# Tuning a nanobody against replication factor A protein 3

The target is replication factor A protein 3 from Agaricomycetes fungi, a small subunit of a complex that binds single-stranded DNA.

Target sequence: MADHVTPRVNFAQHSKFVGRTVRVAGKVKKTNHDQTLVLECSDGGEILAKMSMEHQVDTAFVELIGQVLEPGVLKVRAVISLSDDMDTKILNYVAELWHDPKYESMF

The site centers on the target helix containing Ile90, Tyr93 and Val94, along with Arg8, the loop around Asp85, and the tail ending in Met106 and Phe107.

Starting nanobody: QVQLVESGGGLVRTGGSLRLSCAASGSISGLLIFKWYRQAPGLQREWIATIFPKVPNDYASSVEGRFTGSRENEETVYLYLNNLEPEDTAVYYCEVVLVATLGSYWGQGTQVTVSS

A model of the two together, with the target as the first chain:
């Protein structure tokens, strides 16, 4: 149970968090029949997200909460729907803000 | 539970100016990113500006140089519309994105009409 802040990451940032739970927001590029999803992260890189049958993906933009299994692969624990009017510049802004020491107190 | 109220629209002649405002209220936690859109009759909604808390604003090319966004405080922003032309006639909408949740909320819009 994280009473703490699960870090937000973009593609460039996520590989430093192998073994850890992160938040990755992006655009759904493809949903596969084997319960995997390709997420285009806010900085353009793609992550393969391993889903479960209980996860519902019904929006073009989502935030995934999951464990980084290895670079480029996420084991999803939760899916948060985002607005269809979301854009990648906002998503990248919040991911970069998260890791900026100047703004650490905002989280 | 977050409400947005746009205001400042009206009728103005070509070459004129208006100041739109967008005020957020309700259950607000953390930083807010504001976006402005407009929708002319029969057209799709068009993004025109994004007002960030701590970095320069972003503008659509169609309005850059004529429209300027500013933040009065954490919950209120303005959009200054200058050198208005009849094609700027539209309902102008504000959207807010909560940084903490990435949740988004919309206002009901304010009408801007630019006459010849």
């Amino acid at each position: 149970m994280a009473d703490h802040v699960t870090p937000r990451v973009n593609f460039a940032q996520h590989s430093k968090f192998v073994g850890r739970t992160v938040r990755v927001a992006g655009k759904v590029k493809k949903t596969n029949h084997d319960q995997t999803l390709v997420l285009e992260c806010s900085d353009g890189g793609e992550i393969l997200a391993k889903m479960s049958m209980e996860h519902q993906v019904d929006t073009a933009f989502v935030e995934l909460i999951g464990q980084v299994l290895e670079p480029g692969v996420l084991k999803v624990r939760a899916v948060i729907s985002l607005s269809d009017d979301m854009d990648t510049k906002i998503l990248n802004y919040v991911a970069e803000l998260w890791h900026d020491p100047k703004y650490e107190s905002m989280f | 539970q977050v409400q947005l109220v746009e205001s400042g629209g009206g009728l103005v002649r070509t070459g004129g100016s208006l100041r739109l405002s967008c005020a957020a209220s309700g259950s607000i936690s953390g930083l807010l990113i504001f976006k402005w859109y407009r929708q002319a009759p029969g057209l799709q909604r068009e993004w025109i500006a994004t007002i960030f808390p701590k970095v320069p604003n972003d503008y659509a090319s169609s309005v850059e140089g004529r429209f300027t966004g500013s933040r009065e405080n954490e919950e209120t922003v303005y959009l200054y519309l200058n050198n208005l032309e009849p094609e700027d006639t539209a309902v102008y909408y504000c959207e807010v994105v909560l940084v903490a949740t990435l949740g988004s909320y919309w206002g009901q819009g304010t009408q801007v009409t630019v006459s010849s």

Numbering is sequential along each chain. All structures and outcomes here are model predictions, unverified by experiment. Each mutant swaps residues in the baseline, the best nanobody so far, and is compared with it.

## Mutant 1

Would I regret ordering Val97Met with Val99Leu, both in CDR3?

Result: Probably; predicted binding is far worse. In the baseline, Val97 rests on target Ile90, and Val99 on target Val94 and Phe107. The mutant cannot be placed reliably, so contacts offer no explanation.

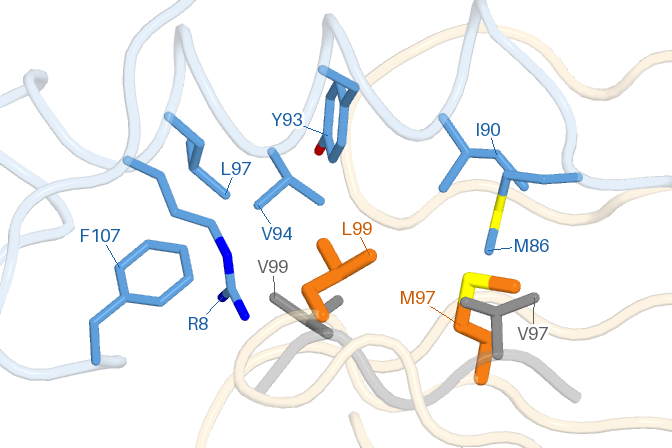
Val97Met and Val99Leu near target Ile90, Val94 and Phe107, with old side chains gray, new ones orange and target residues blue. Dashes in these pictures mark polar contacts in a single prediction; the text goes by what most predictions agree on, which may be fewer bonds.

## Mutant 2

In what direction, if any, would Val99Met alone move binding?

Result: Neither way, as modelled. Methionine keeps the backbone hydrogen bond to target Arg8 and adds packing against target Tyr93 and Met106. A longer hydrophobic chain apparently fits without helping, so the baseline stands.

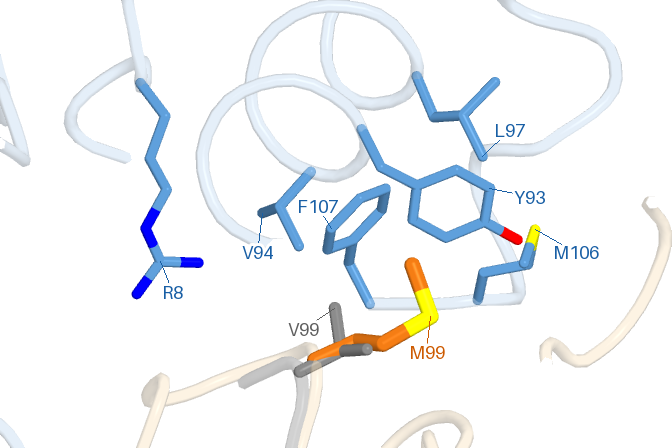
Val99Met near target Arg8, Tyr93 and Met106.

## Mutant 3

Indicate whether Leu31Ile in CDR1, with Val97Leu, raises, lowers or preserves binding.

Result: The pair lowers predicted binding. Ile31 extends its contacts from target Met106 to Leu97 and Phe107, while binder Leu97 reaches target Met86 as well as Ile90. These gains do not explain the decline.

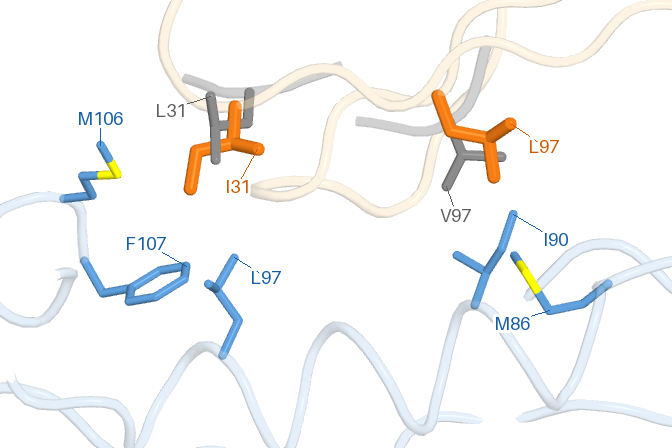
Leu31Ile and Val97Leu near target Met86, Ile90 and Met106.

## Mutant 4

Is Ser104Thr in CDR3 an order I'd regret?

Result: No, predicted binding improves, making this the baseline. Serine grazes target Ser83; threonine also grazes Met86. Elsewhere, binder Tyr37 meets target Asp85 and binder Thr50 meets target Ile90, although binder Glu95 nears the like-charged Asp85. The benefit may be indirect, with β-branched threonine steadying the loop.

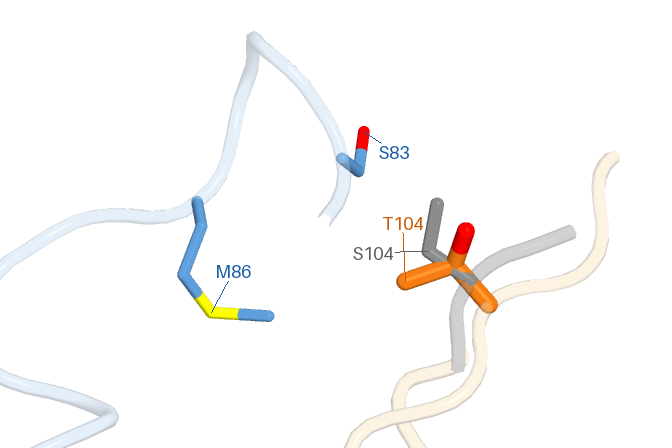
Ser104Thr near target Ser83 and Met86.

## Mutant 5

Which way, if any, would Asp58Thr in CDR2 shift binding?

Result: Predicted binding stays about level, and the baseline remains. Neutral threonine still touches target Lys89 but gives up the salt bridge, which therefore seems dispensable.

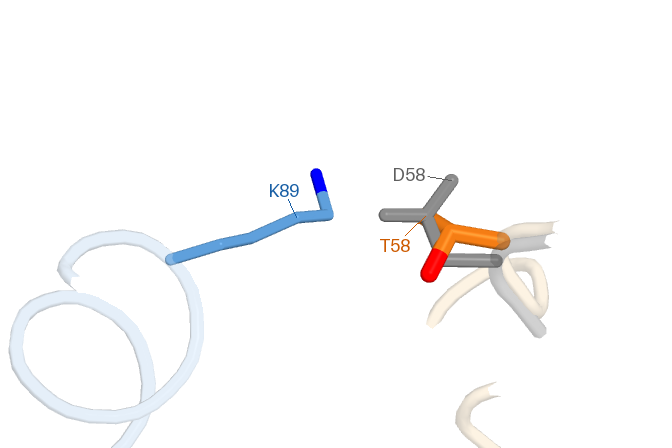
Asp58Thr beside target Lys89.

## Mutant 6

Do Phe52Ile and Val55Ile in CDR2 raise, lower or preserve binding?

Result: They lower it in the model. Phe52 spans target Ile90 and Tyr93, whereas Ile52 reaches only Tyr93. Ile55 only brushes that tyrosine, and binder Pro53 loses it. Thinner coverage of the helix is a plausible cause, though either swap could be responsible.

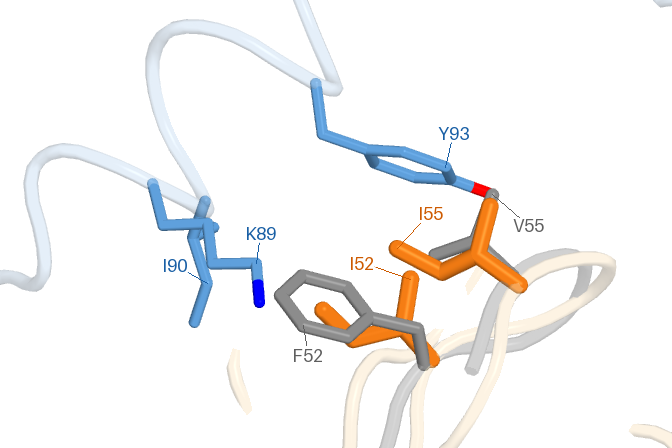
Phe52Ile and Val55Ile near target Ile90 and Tyr93.

## Mutant 7

Would I regret ordering Leu31Gly with Phe52Tyr?

Result: No, binding is predicted to improve, and both swaps enter the baseline. Leu31 only skims target Leu97 and Met106, while Gly31 forms a backbone-to-backbone hydrogen bond with Met106. Tyr52 keeps target Tyr93 but loses Ile90. Binder Pro53, Val99 and Ala100 gain contacts with the target's tail, suggesting that glycine permits a closer approach, though its effect is not isolated.

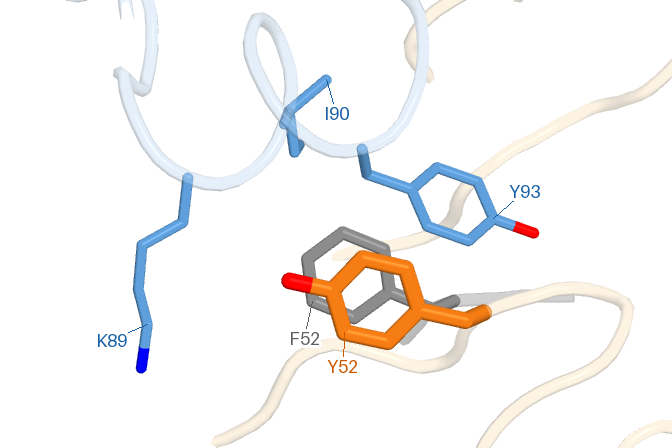
Phe52Tyr near target Ile90 and Tyr93.

## Mutant 8

In what direction, if any, would Gly31Leu with Lys54Pro in CDR2 move binding?

Result: Downward, by prediction. Proline touches target Tyr103 as lysine does. Leucine trades the hydrogen bond to target Met106 for packing, and binder Val99 and Ala100 lose tail contacts. This fits the case for glycine, although proline may also distort CDR2.

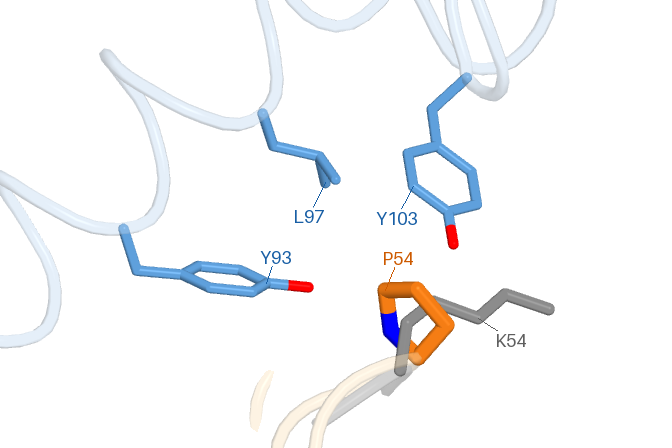
Lys54Pro near target Tyr93 and Tyr103.

## Mutant 9

Indicate whether Val99Thr with Leu102Phe, both in CDR3, raises, lowers or preserves binding.

Result: Predicted binding falls sharply. Thr99 loses target Met106 and brings a hydroxyl into hydrophobic surroundings. Phe102 keeps leucine's target partners, Leu82, Leu91 and Val94, and adds Arg8, Glu63 and Ile90. Misplaced polarity, crowding or both could be responsible.

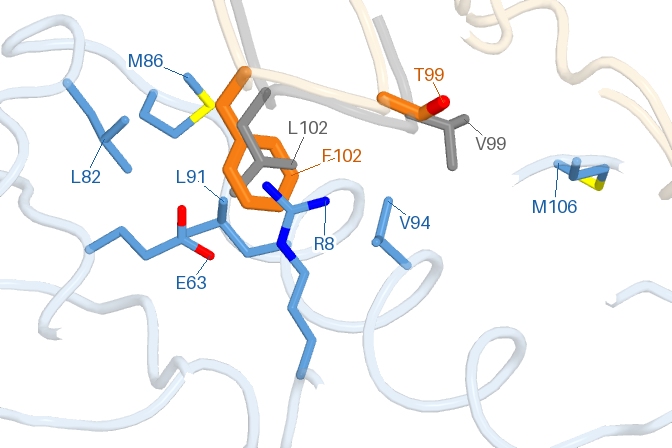
Val99Thr and Leu102Phe near target Arg8, Leu91 and Val94.

## Mutant 10

Is Asp58Trp with Leu102Met an order I'd regret?

Result: Probably; modelled binding gets worse. Trp58 touches target Lys89 without a salt bridge, though that loss is tolerated with threonine. Met102 stretches to target Ala25 and Glu63, and binder Val99 loses its hydrogen bond to target Arg8, hinting that CDR3 shifts.

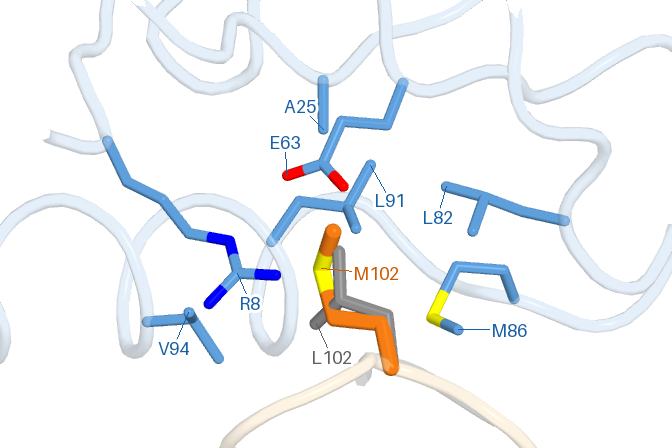
Leu102Met near target Ala25, Glu63 and Leu91.

## Mutant 11

Which way, if any, would Ile33Leu in CDR1, with Val97Arg, shift binding?

Result: Steeply downward in the model. Both original residues contact target Ile90, and Ile33 also contacts Tyr93. No trustworthy complex emerges. A charge against this hydrophobic patch could be costly, but the swaps cannot be separated.

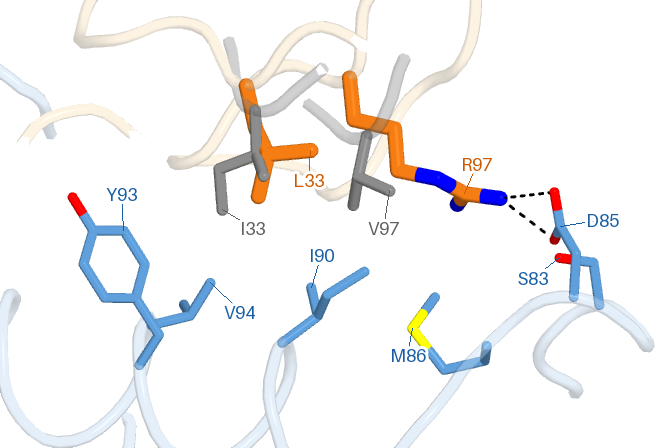
Ile33Leu and Val97Arg near target Ile90 and Tyr93.

## Mutant 12

Does Leu32Ala in CDR1 raise, lower or preserve binding?

Result: It lowers predicted binding. Neither side chain consistently touches the target, yet binder Gly31, Pro53 and Val99 all lose target Met106. Leu32 probably supports the loops from within.

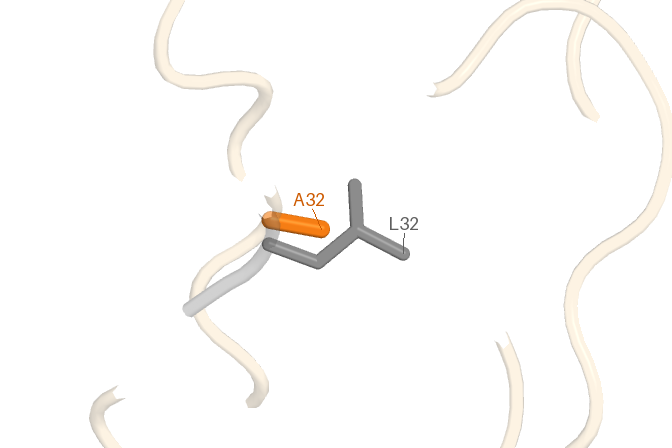
Leu32Ala, with no target residue close enough to draw.

## Mutant 13

Would I regret ordering Ile33Val with Pro53Arg in CDR2?

Result: Probably; binding is expected to weaken. Val33 retains target Ile90 and Tyr93. Arg53 keeps target Met106 but exchanges packing on Tyr93 for a backbone hydrogen bond. These modest changes leave the cause unclear.

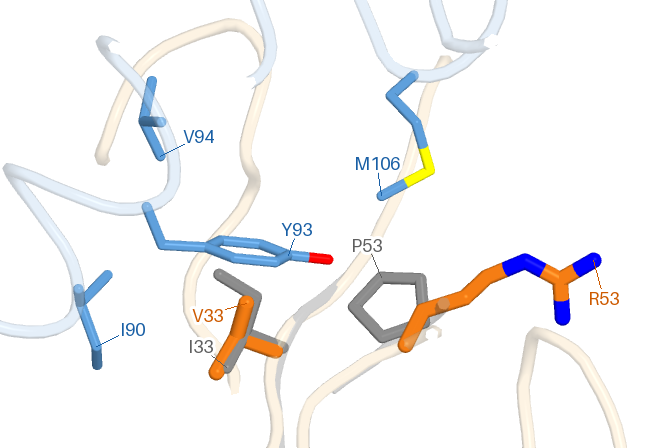
Ile33Val and Pro53Arg near target Ile90, Tyr93 and Met106.

## Mutant 14

In what direction, if any, would Lys54Asp with Val99Ile move binding?

Result: Upward, by prediction, so the baseline adopts both. Lys54 merely packs against target Tyr103, whereas Asp54 also hydrogen-bonds to it and to Tyr93; a carboxylate suits tyrosine hydroxyls. Ile99 keeps valine's contacts and branching while reaching target Leu97. Either or both may supply the gain.

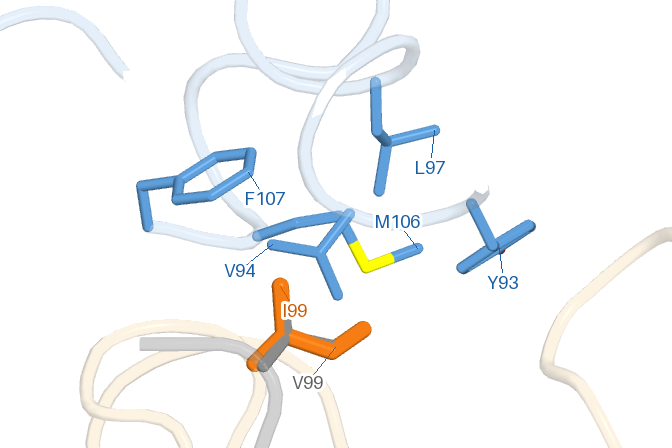
Val99Ile near target Val94, Leu97 and Phe107.

## Mutant 15

Indicate whether Tyr52Asn with Leu102Gly raises, lowers or preserves binding.

Result: Predicted binding drops greatly. In this baseline Tyr52 covers target Ile90 and Tyr93, and Leu102 meets target Leu82, Leu91 and Val94. The model finds no dependable arrangement for the mutant, plausibly because two hydrophobic anchors vanish together.

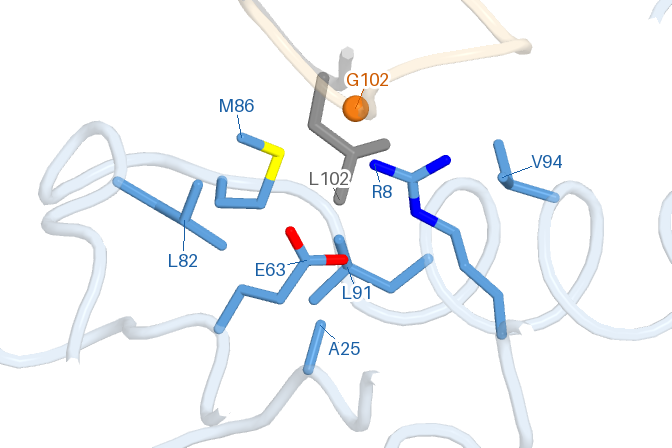
Leu102Gly near target Leu82, Leu91 and Val94.

## Mutant 16

Is Tyr52Trp an order I'd regret?

Result: Not really; predicted binding is about the same, and the baseline stays. Tryptophan keeps target Ile90 and Tyr93 and adds Lys89, while binder Lys35, Tyr37 and Thr50 lose contacts. A larger ring seems acceptable.

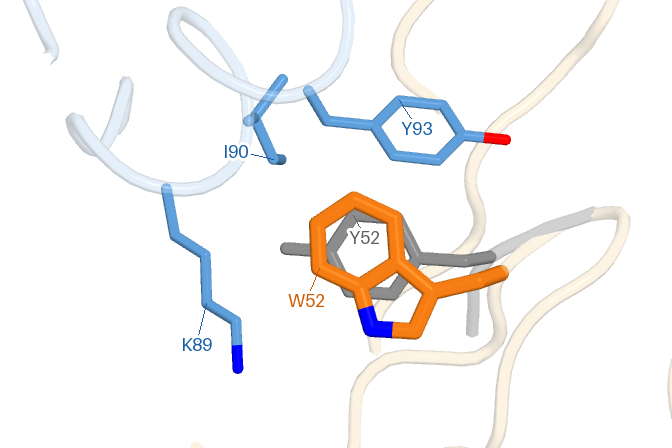
Tyr52Trp near target Lys89, Ile90 and Tyr93.

## Mutant 17

Which way, if any, would Lys35Ser in CDR1 shift binding?

Result: Neither way appreciably, as computed, leaving the baseline in place. Serine gives up a salt bridge to target Asp87 and a hydrogen bond to the Asp85 backbone, and only grazes Ile90. The repulsion between binder Glu95 and target Asp85 also disappears, perhaps compensating.

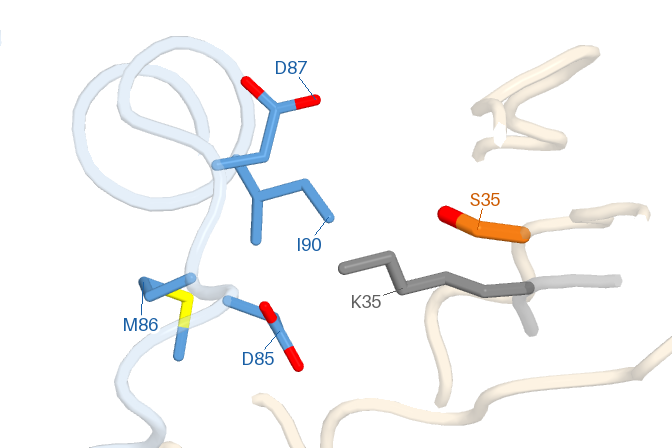
Lys35Ser near target Asp85, Asp87 and Ile90.

## What this target wants

The best design is mutant 14, carrying Leu31Gly, Phe52Tyr, Lys54Asp, Val99Ile and Ser104Thr. Its predicted binding is far better than the starting nanobody's.

Final sequence: QVQLVESGGGLVRTGGSLRLSCAASGSISGGLIFKWYRQAPGLQREWIATIYPDVPNDYASSVEGRFTGSRENEETVYLYLNNLEPEDTAVYYCEVVLIATLGTYWGQGTQVTVSS

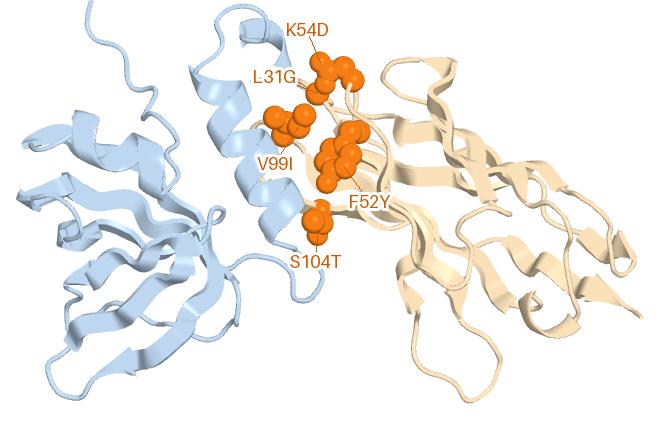
The final complex, with the target pale blue, the binder pale orange and changed side chains as orange spheres.

The predictions favor hydrophobic coverage of the target helix: binder Ile33, Val97 and an aromatic residue at 52 around target Ile90 and Tyr93, with binder Ile99 and Leu102 around target Val94. The binder's backbone at 99 and 100 holds target Arg8.

Toward the target's tail, they favor binder Gly31 against Met106 and Asp54 between Tyr93 and Tyr103, though each arrives with a partner swap. Binder Leu32 and Thr104 seem to help indirectly, while the salt bridges from binder Lys35 and Asp58 each appear optional.

They disfavor trimming binder Leu32 to alanine and, on the evidence of paired swaps only, enlarging Val97, replacing Leu102, losing the ring at 52 or making 99 polar. Extra contacts alone do not ensure better predicted binding.